An exposed phenylalanine, on a strand near two glutamates, marks this site on the glycine cleavage system H protein from an unclassified Bdellovibrionales bacterium.

Target: MAHEIKPNLKYTDDHEWALLEGDVLTFGITDFAQSSLGDIVFVEFPEIGSMLEKGNPCGVIESIKSVNDLFSPASGEVLEVNENVSDSPENINHNAFGSWLVKVKITNKSEFDQLMSANEYKIHCEKIS

Starting minibinder, 63 residues: RFRRRFGRHGRLDGRFAEILEEAFLRPYRPVRRIVKRLPSPRLRREQRAFLRASLQAFMAWLQ

Predicted complex (target, then binder):
């Protein structure tokens, strides 16, 4: 079964999706990632107000099968975390692209521009299948 | 044989999901959040591993 990939988003090779609106980047994990992880039972979020660095771990996604780092797609200040996902992590399994995790006020727009396009991410997923 | 997490045949998935949520995950999540705030990286790792083992033991019990 092919996993959904949204054409209007950018992606990391660690299976995060990112959307930039102004200087605020919203990110979560992809449909590919949630399917690979299985039942998600807990999400560890970064602290609001903390500074993230692109490519560094900033949280944890825990499933029945495994515990995996959540990597930040860009550098910036954490503005918001999704409390609905905190209370109901299984929402990620039901709708990964609707279950945003973190909003970041980015400090370096070029980091977003360097992320994978939807087509590049599709090719990335095909190579690892 | 059975559908412990997401079944294929046999028993109702929603029933197991409800048991896991109410009996284990509802109390698990607050404790897991406390572990994140422990001051020592070593303590955080050890307590995460302990809680993880507890989850796995509960899942095995449901099977």
């Amino acid at each position: 079964m092919a996993h959904e990939i949204k054409p209007n988003l950018k992606y990391t090779d660690d299976h995060e999706w990112a959307l930039l609106e102004g200087d605020v980047l919203t990110f979560g994990i992809t449909d590919f990632a949630q399917s690979s992880l299985g039942d998600i039972v807990f999400v560890e979020f970064p602290e609001i107000g903390s500074m993230l660095e692109k490519g560094n771990p900033c949280g944890v996604i825990e499933s029945i099968k495994s515990v995996n780092d959540l990597f930040s797609p860009a550098s910036g200040e954490v503005l918001e975390v999704n409390e609905n996902v905190s209370d109901s992590p299984e929402n990620i399994n039901h709708n990964a692209f609707g279950s945003w995790l973190v909003k970041v006020k980015i400090t370096n727009k070029s980091e977003f521009d360097q992320l994978m396009s939807a087509n590049e991410y599709k090719i990335h997923c095909e190579k690892i299948s | 044989r059975f559908r412990r997490r997401f079944g294929r045949h046999g028993r109702l998935d929603g029933r197991f999901a409800e048991i896991l949520e109410e009996a284990f995950l509802r109390p698990y999540r607050p404790v897991r959040r406390i572990v994140k705030r422990l001051p020592s990286p070593r303590l955080r790792r050890e307590q995460r591993a302990f809680l993880r083992a507890s989850l796995q033991a509960f899942m095995a019990w449901l099977q």

All structures and binding outcomes here are computed, not measured. Each round edits the working design, the best binder so far, and only improvements are carried forward. Edited residues are always the binder's, and those they touch are the target's.

## Round 1

Problem: Arg5 to Gln, Arg29 to Val and Arg48 to Gly come together. Arg5 has no steady partner, Arg29 hydrogen-bonds to the Val41 backbone and packs against Phe42 and Pro89, and Arg48 pairs with Glu44. Would this hurt the binder's grip?

Solution: Yes, predicted binding weakens greatly, and no reliable pose emerges. Removing two interface arginines may explain it, but the edits cannot be separated.

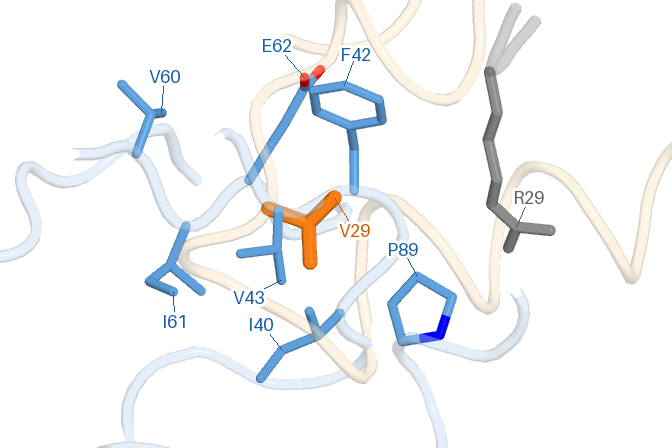
Arg29 to Val on the earlier pose near Phe42 and Pro89, with the old side chain gray, the new one orange and target residues blue. The close-ups each come from a single predicted structure, whose polar contacts are dashed; the text goes by what most predictions agree on, which may be fewer bonds.

## Round 2

Problem: Arg32 rests on Phe42 and forms salt bridges with Glu44 and Glu62, Arg37 has no steady contact, and Gln56 hydrogen-bonds to the Ile64 backbone. Estimate whether Arg32 to Tyr, Arg37 to Lys and Gln56 to His improve, impair or maintain binding.

Solution: They likely impair it, leaving the pose uncertain. Tyrosine cannot form salt bridges, though the other edits may contribute.

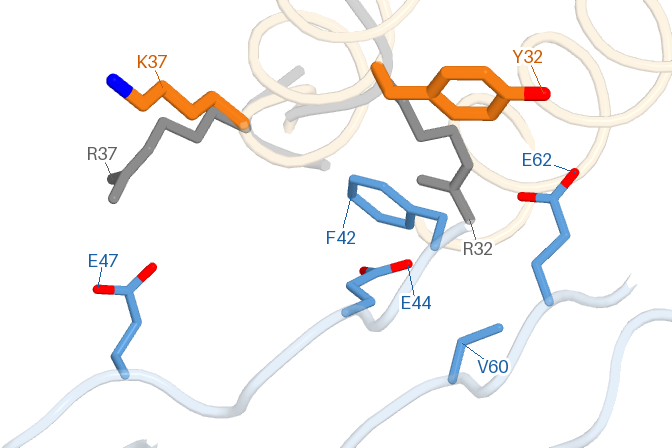
Arg32 to Tyr and Arg37 to Lys on the earlier pose, near Phe42, Glu44 and Glu62.

## Round 3

Problem: Consider Phe6 to Ser, at a loop position without steady target contact. Does it raise, lower or preserve binding?

Solution: It lowers predicted binding, with no dependable pose. The contacts do not explain this.

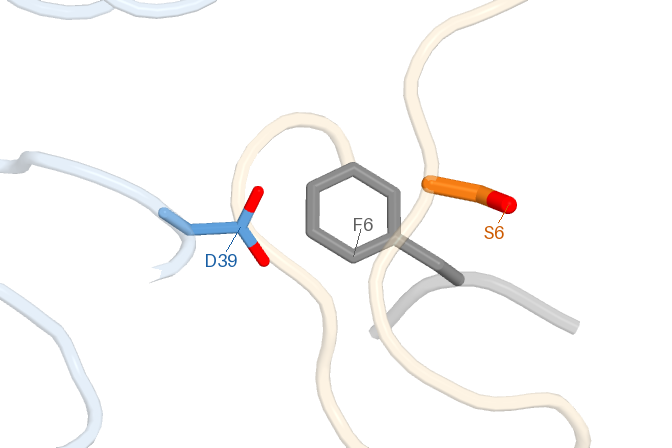
Phe6 to Ser on the earlier pose, with Asp39.

## Round 4

Problem: Arg33 touches Phe42 and hydrogen-bonds to Ser86. Lys36 meets Glu44, the Phe45 backbone and Glu47, while Arg48 pairs with Glu44. What is the expected outcome of Arg33 to Phe, Lys36 to Thr and Arg48 to Lys?

Solution: Probably much diminished binding, and the placement is unclear. The edits may jointly strip away too much charge and hydrogen bonding.

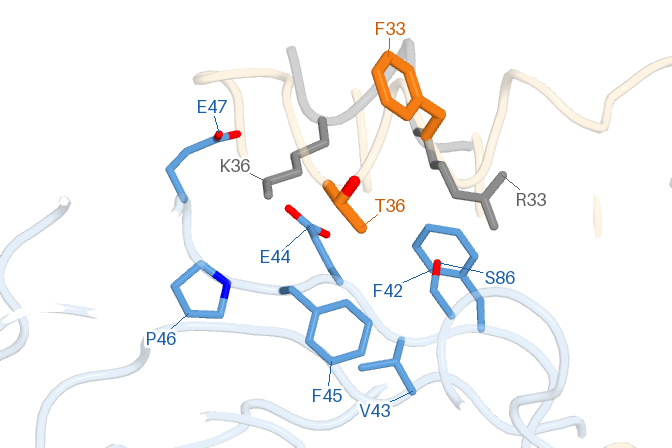
Lys36 to Thr and Arg33 to Phe on the earlier pose, near Phe42, Glu44 and Ser86.

## Round 5

Problem: Arg32 lies against Phe42, bridging Glu44 and Glu62. Tighter or looser binding after Arg32 to Glu?

Solution: Far looser in the prediction, without a settled pose. The target's glutamates would presumably repel another negative charge.

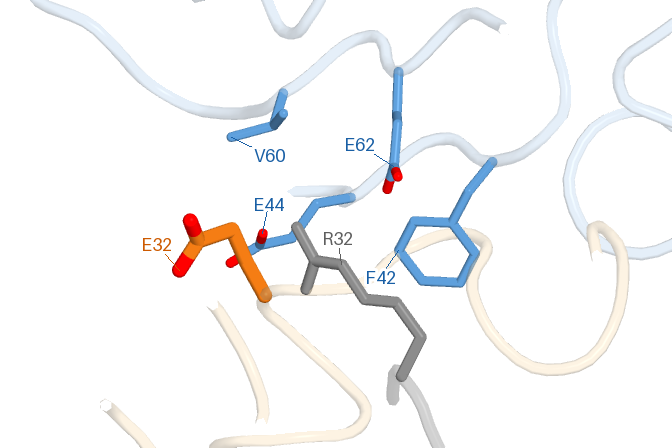
Arg32 to Glu on the earlier pose, near Glu44 and Glu62.

## Round 6

Problem: Is Arg32 to Met, beside the same ring and glutamates, a neutral change for binding?

Solution: No, it is predicted to be very detrimental, and the pose is unreliable. Methionine is long and flexible but uncharged, suggesting that packing alone is insufficient here.

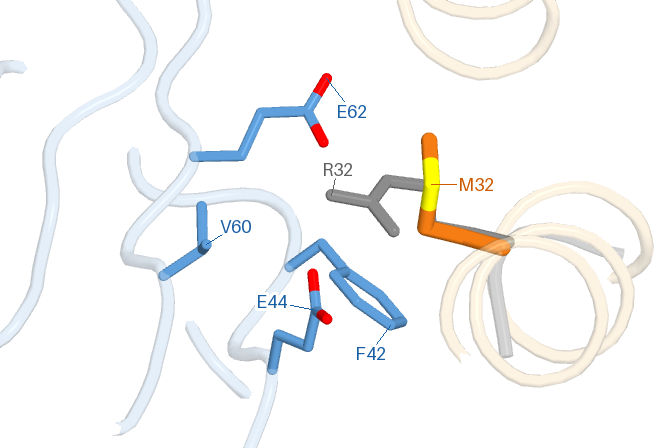
Arg32 to Met on the earlier pose, near Phe42, Glu44 and Glu62.

## Round 7

Problem: Arg29 reaches the Val41 backbone, Phe42 and Pro89. Would Arg29 to Lys hurt the grip?

Solution: Yes, modelled binding weakens and the placement becomes doubtful. Lysine keeps the charge, so arginine's flat, hydrogen-bonding guanidinium group probably matters.

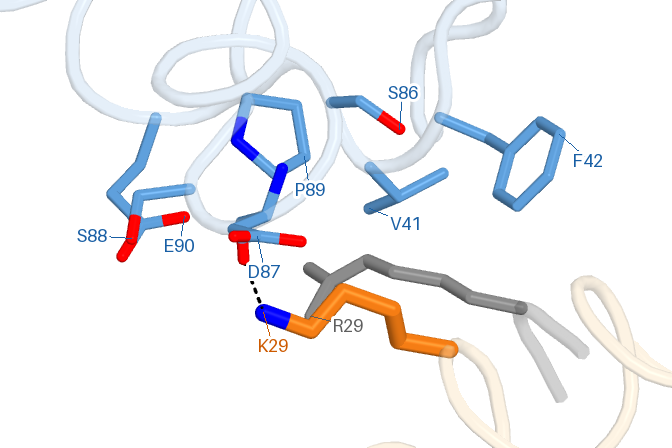
Arg29 to Lys near Val41, Phe42 and Pro89.

## Round 8

Problem: Arg32 meets Phe42, Glu44 and Glu62 from the first helix. Estimate whether Arg32 to Pro improves, impairs or maintains binding.

Solution: It likely impairs it severely, with no trustworthy pose. Proline removes the charge and, lacking a backbone NH, may also disrupt the helix.

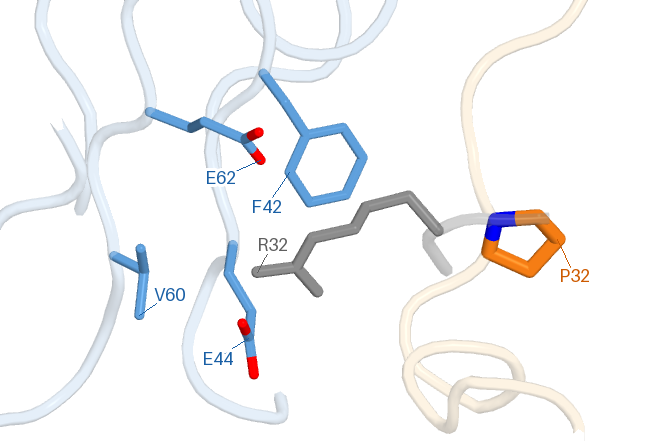
Arg32 to Pro on the earlier pose, near Phe42, Glu44 and Glu62.

## Round 9

Problem: Consider Arg5 to Leu, Tyr28 to Asn and Arg52 to Met. Arg5 lacks a steady partner, and Tyr28 hydrogen-bonds to Glu62. Arg52 pairs with Glu62, touches Val67 and bonds to the Ser63 and Ile64 backbones. Is binding raised, lowered or preserved?

Solution: Predicted binding is sharply lowered, and the pose is unresolved. Altering two partners of Glu62 at once is a plausible cause.

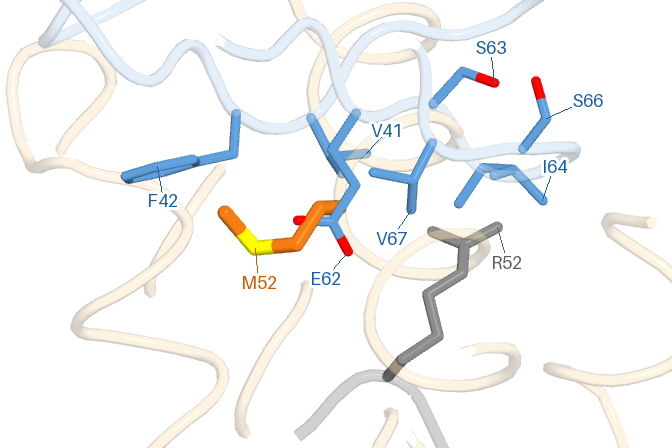
Arg52 to Met on the earlier pose, near Glu62, Ser63 and Val67.

## Round 10

Problem: Phe6 has no steady contact, while Arg29 and Arg33 share Phe42 and hydrogen-bond to Val41 and Ser86, respectively. What is expected of Phe6 to Tyr, Arg29 to Glu and Arg33 to Ile?

Solution: Probably far weaker binding, with an uncertain pose. Glu29 might be repelled by nearby target Glu90, but no edit is isolated.

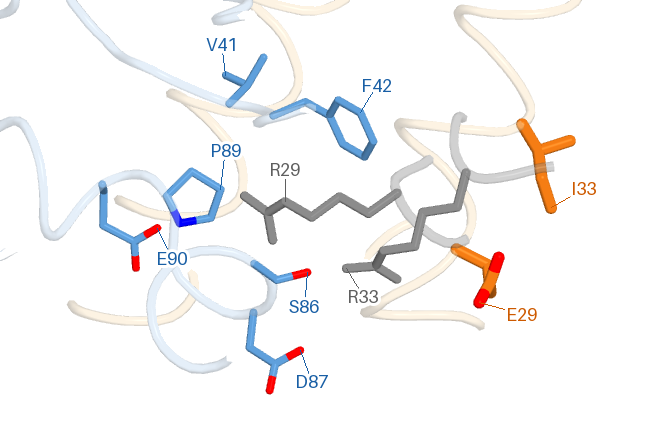
Arg29 to Glu and Arg33 to Ile on the earlier pose, near Phe42, Ser86 and Glu90.

## Round 11

Problem: Tighter or looser binding after Phe6 to Tyr alone, where there is no steady target contact?

Solution: Much looser, as modelled, with no clear placement. Contacts again offer no explanation, but this edit could by itself account for the previous round's loss.

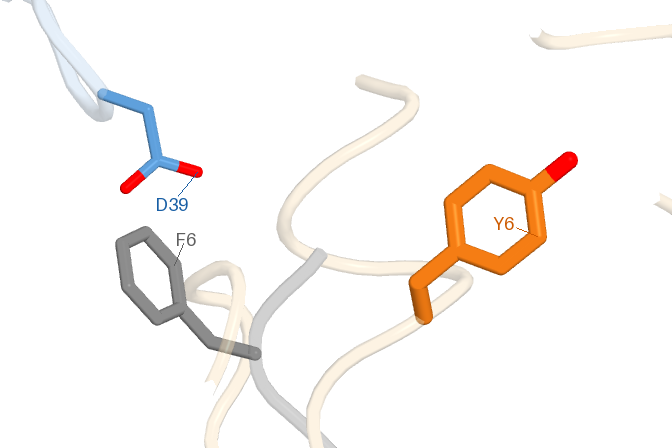
Phe6 to Tyr on the earlier pose, with Asp39.

## Round 12

Problem: Leu25 sits against Val41. Is Leu25 to Trp neutral for binding?

Solution: No, it is computed to be detrimental, leaving the pose in doubt. The bulky indole may not fit there.

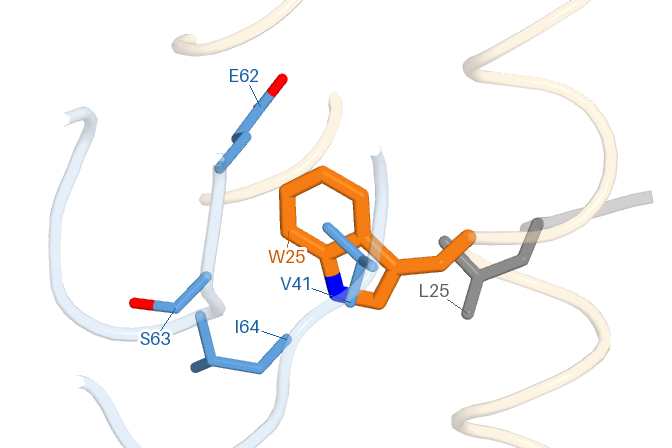
Leu25 to Trp on the earlier pose, near Val41 and Glu62.

## Round 13

Problem: Arg33 contacts Phe42 and Ser86, Arg48 pairs with Glu44, and Leu55 grazes Val41 and Glu62. Would Arg33 to Leu, Arg48 to Tyr and Leu55 to Ile hurt the grip?

Solution: Yes, predicted binding falls steeply, without a reliable pose. Losing two positive charges against an acidic surface may be responsible.

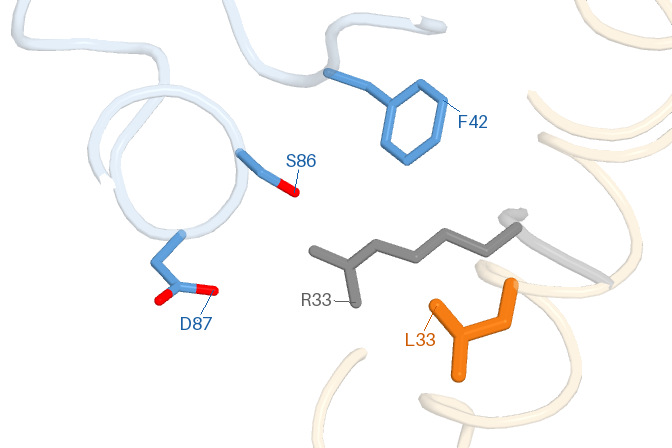
Arg33 to Leu on the earlier pose, near Phe42 and Ser86.

## Round 14

Problem: Arg52 engages Glu62, Val67 and the Ser63 and Ile64 backbones. Estimate whether Arg52 to His improves, impairs or maintains binding.

Solution: It likely improves it, and His52 joins the working design. Histidine hydrogen-bonds to Glu62 and nestles against Ser66 and Val67, so a compact polar ring may fit better. Elsewhere, binder Arg32 gains packing with Glu44 and Arg48 with Val60, while Arg33 loses its bonds to Ser86 and Lys36 its salt bridge to Glu47.

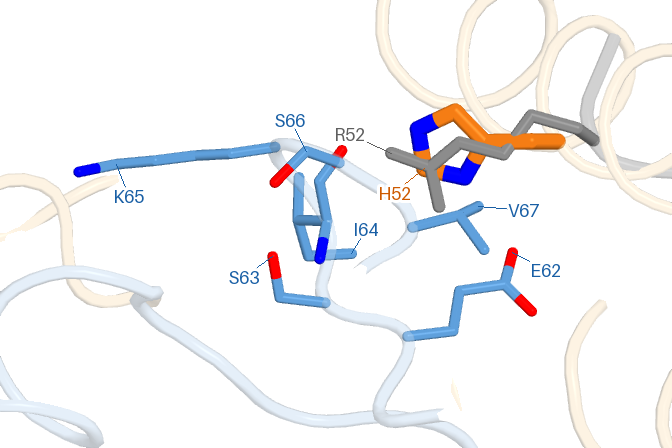
Arg52 to His near Glu62, Ser66 and Val67.

## Round 15

Problem: Consider His9 to Arg, Pro27 to Val and Arg45 to Glu. His9 touches Met1, and the others have no steady partner. Is binding raised, lowered or preserved?

Solution: Predicted binding rises greatly, and all three edits are kept. None of the new residues steadily touches the target, but the pose shifts. Binder Arg29 gains a salt bridge to Glu90, Arg32 packs against Glu62, and Arg33 regains the Ser86 backbone. Binder Arg11 leaves Asn93, Leu12 leaves Asp39, and Tyr28 loses packing with Glu62. Removing a proline may steady the first helix, though no single edit can be credited.

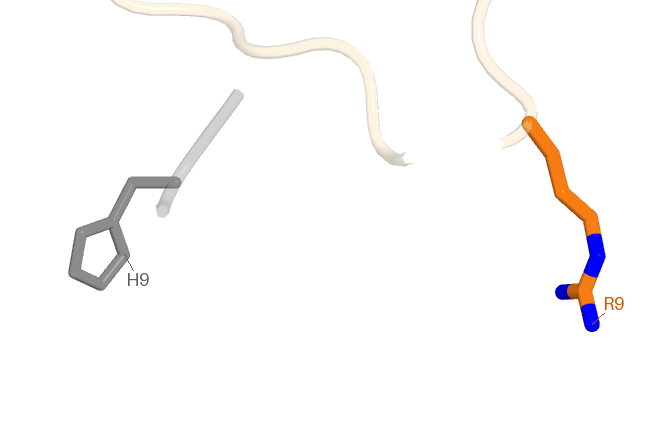
His9 to Arg, with the old binder laid onto the new pose and no target residue close enough to draw.

## Round 16

Problem: Arg33 rests on Phe42 and hydrogen-bonds to the Ser86 backbone. What is the expected outcome of Arg33 to Tyr?

Solution: Probably diminished binding. Tyrosine only brushes Phe42 and misses Ser86, suggesting that arginine's flexible reach and polar tip are needed.

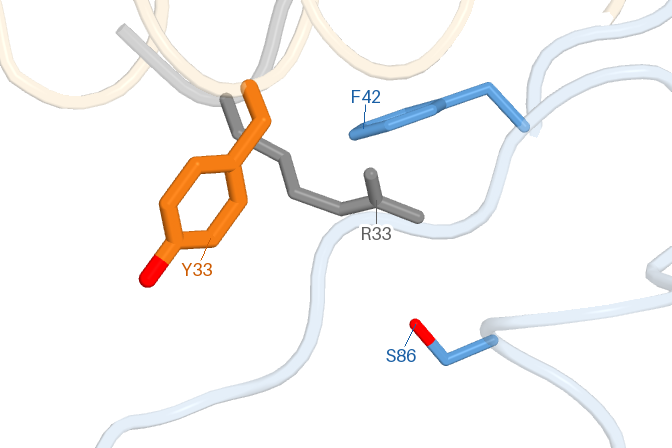
Arg33 to Tyr near Phe42 and Ser86.

## Round 17

Problem: Val31 and Ala53 have no steady contacts, and Met59 lies against Ile64. Tighter or looser binding after Val31 to Ala, Ala53 to Arg and Met59 to Phe?

Solution: Neither, really, in the prediction, so the edits are not kept. Phe59 still meets Ile64, which apparently accepts either hydrophobic partner, and Ala31 and Arg53 find no steady contact. Binder Arg33 loses its Ser86 bond, and Leu55 its packing with Val41.

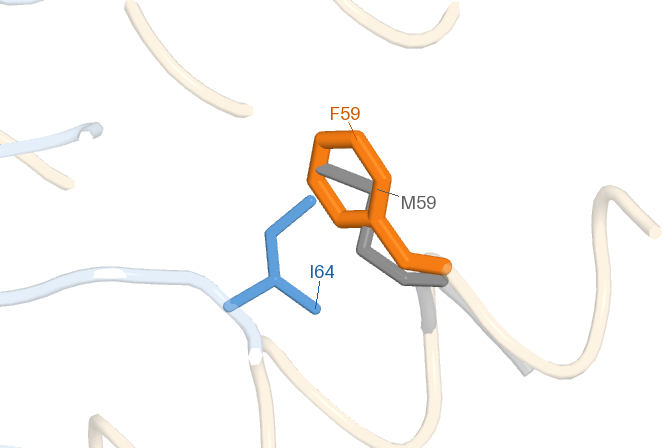
Met59 to Phe beside Ile64.

## Round 18

Problem: Arg32 packs against Phe42 and Glu62 and bridges Glu44 and Glu62. Is Arg32 to Thr neutral for binding?

Solution: No, it is predicted to be highly detrimental, with no dependable pose. Like every replacement tried here, threonine lacks the positive charge these glutamates appear to require.

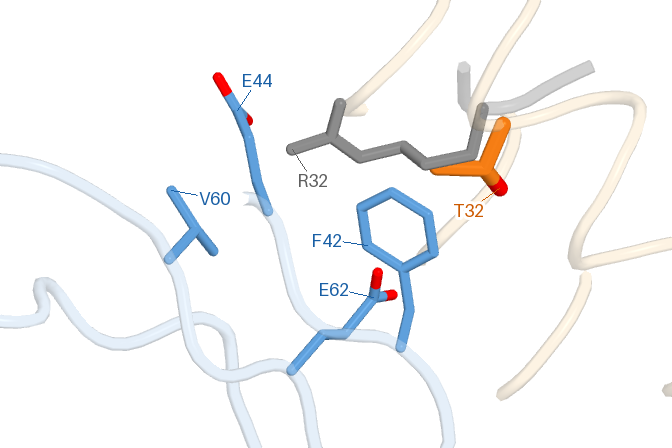
Arg32 to Thr near Phe42, Glu44 and Glu62.

## What this target wants

The best design carries His9 to Arg, Pro27 to Val, Arg45 to Glu and Arg52 to His. Its interface is confidently modelled, and its predicted binding is far better than the starting design's.

Final sequence: RFRRRFGRRGRLDGRFAEILEEAFLRVYRPVRRIVKRLPSPRLREEQRAFLHASLQAFMAWLQ

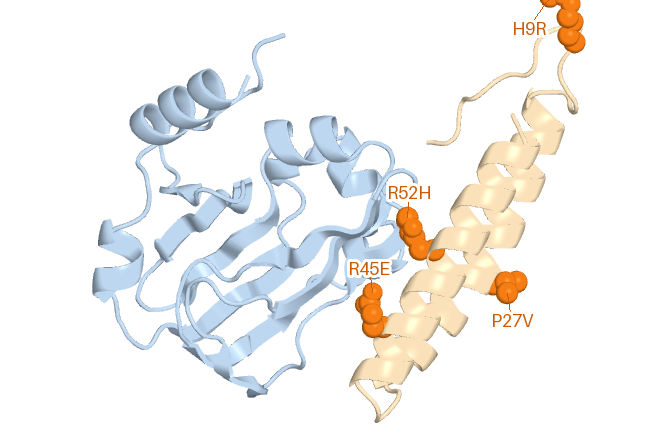
The final complex, with the target pale blue, the binder pale orange and changed side chains as orange spheres.

The predictions favor binder arginines at 29, 32 and 33, all packed around target Phe42. Arg32 bridges Glu44 and Glu62, Arg29 reaches Glu90 and the Val41 backbone, and Arg33 bonds to the Ser86 backbone. Binder Tyr28 and Lys36 add hydrogen bonds to Glu62 and the Phe45 backbone, though neither is tested alone.

On the second helix, they favor a compact polar ring at 52, which in the final model meets target Ser66, Val67 and the Ser63 backbone. Binder Gln56 bonds to the Ile64 and Lys65 backbones, and Arg48 rests on Val67. Hydrophobic side chains complete the interface, with binder Leu25 and Leu55 on target Val41, and methionine, or perhaps phenylalanine, at 59 on Ile64.

The predictions argue against neutral or acidic residues at binder position 32, lysine at 29, tyrosine at 33 and tryptophan at 25. They also favor keeping Phe6, a reminder that a residue without steady target contact is not necessarily free to change.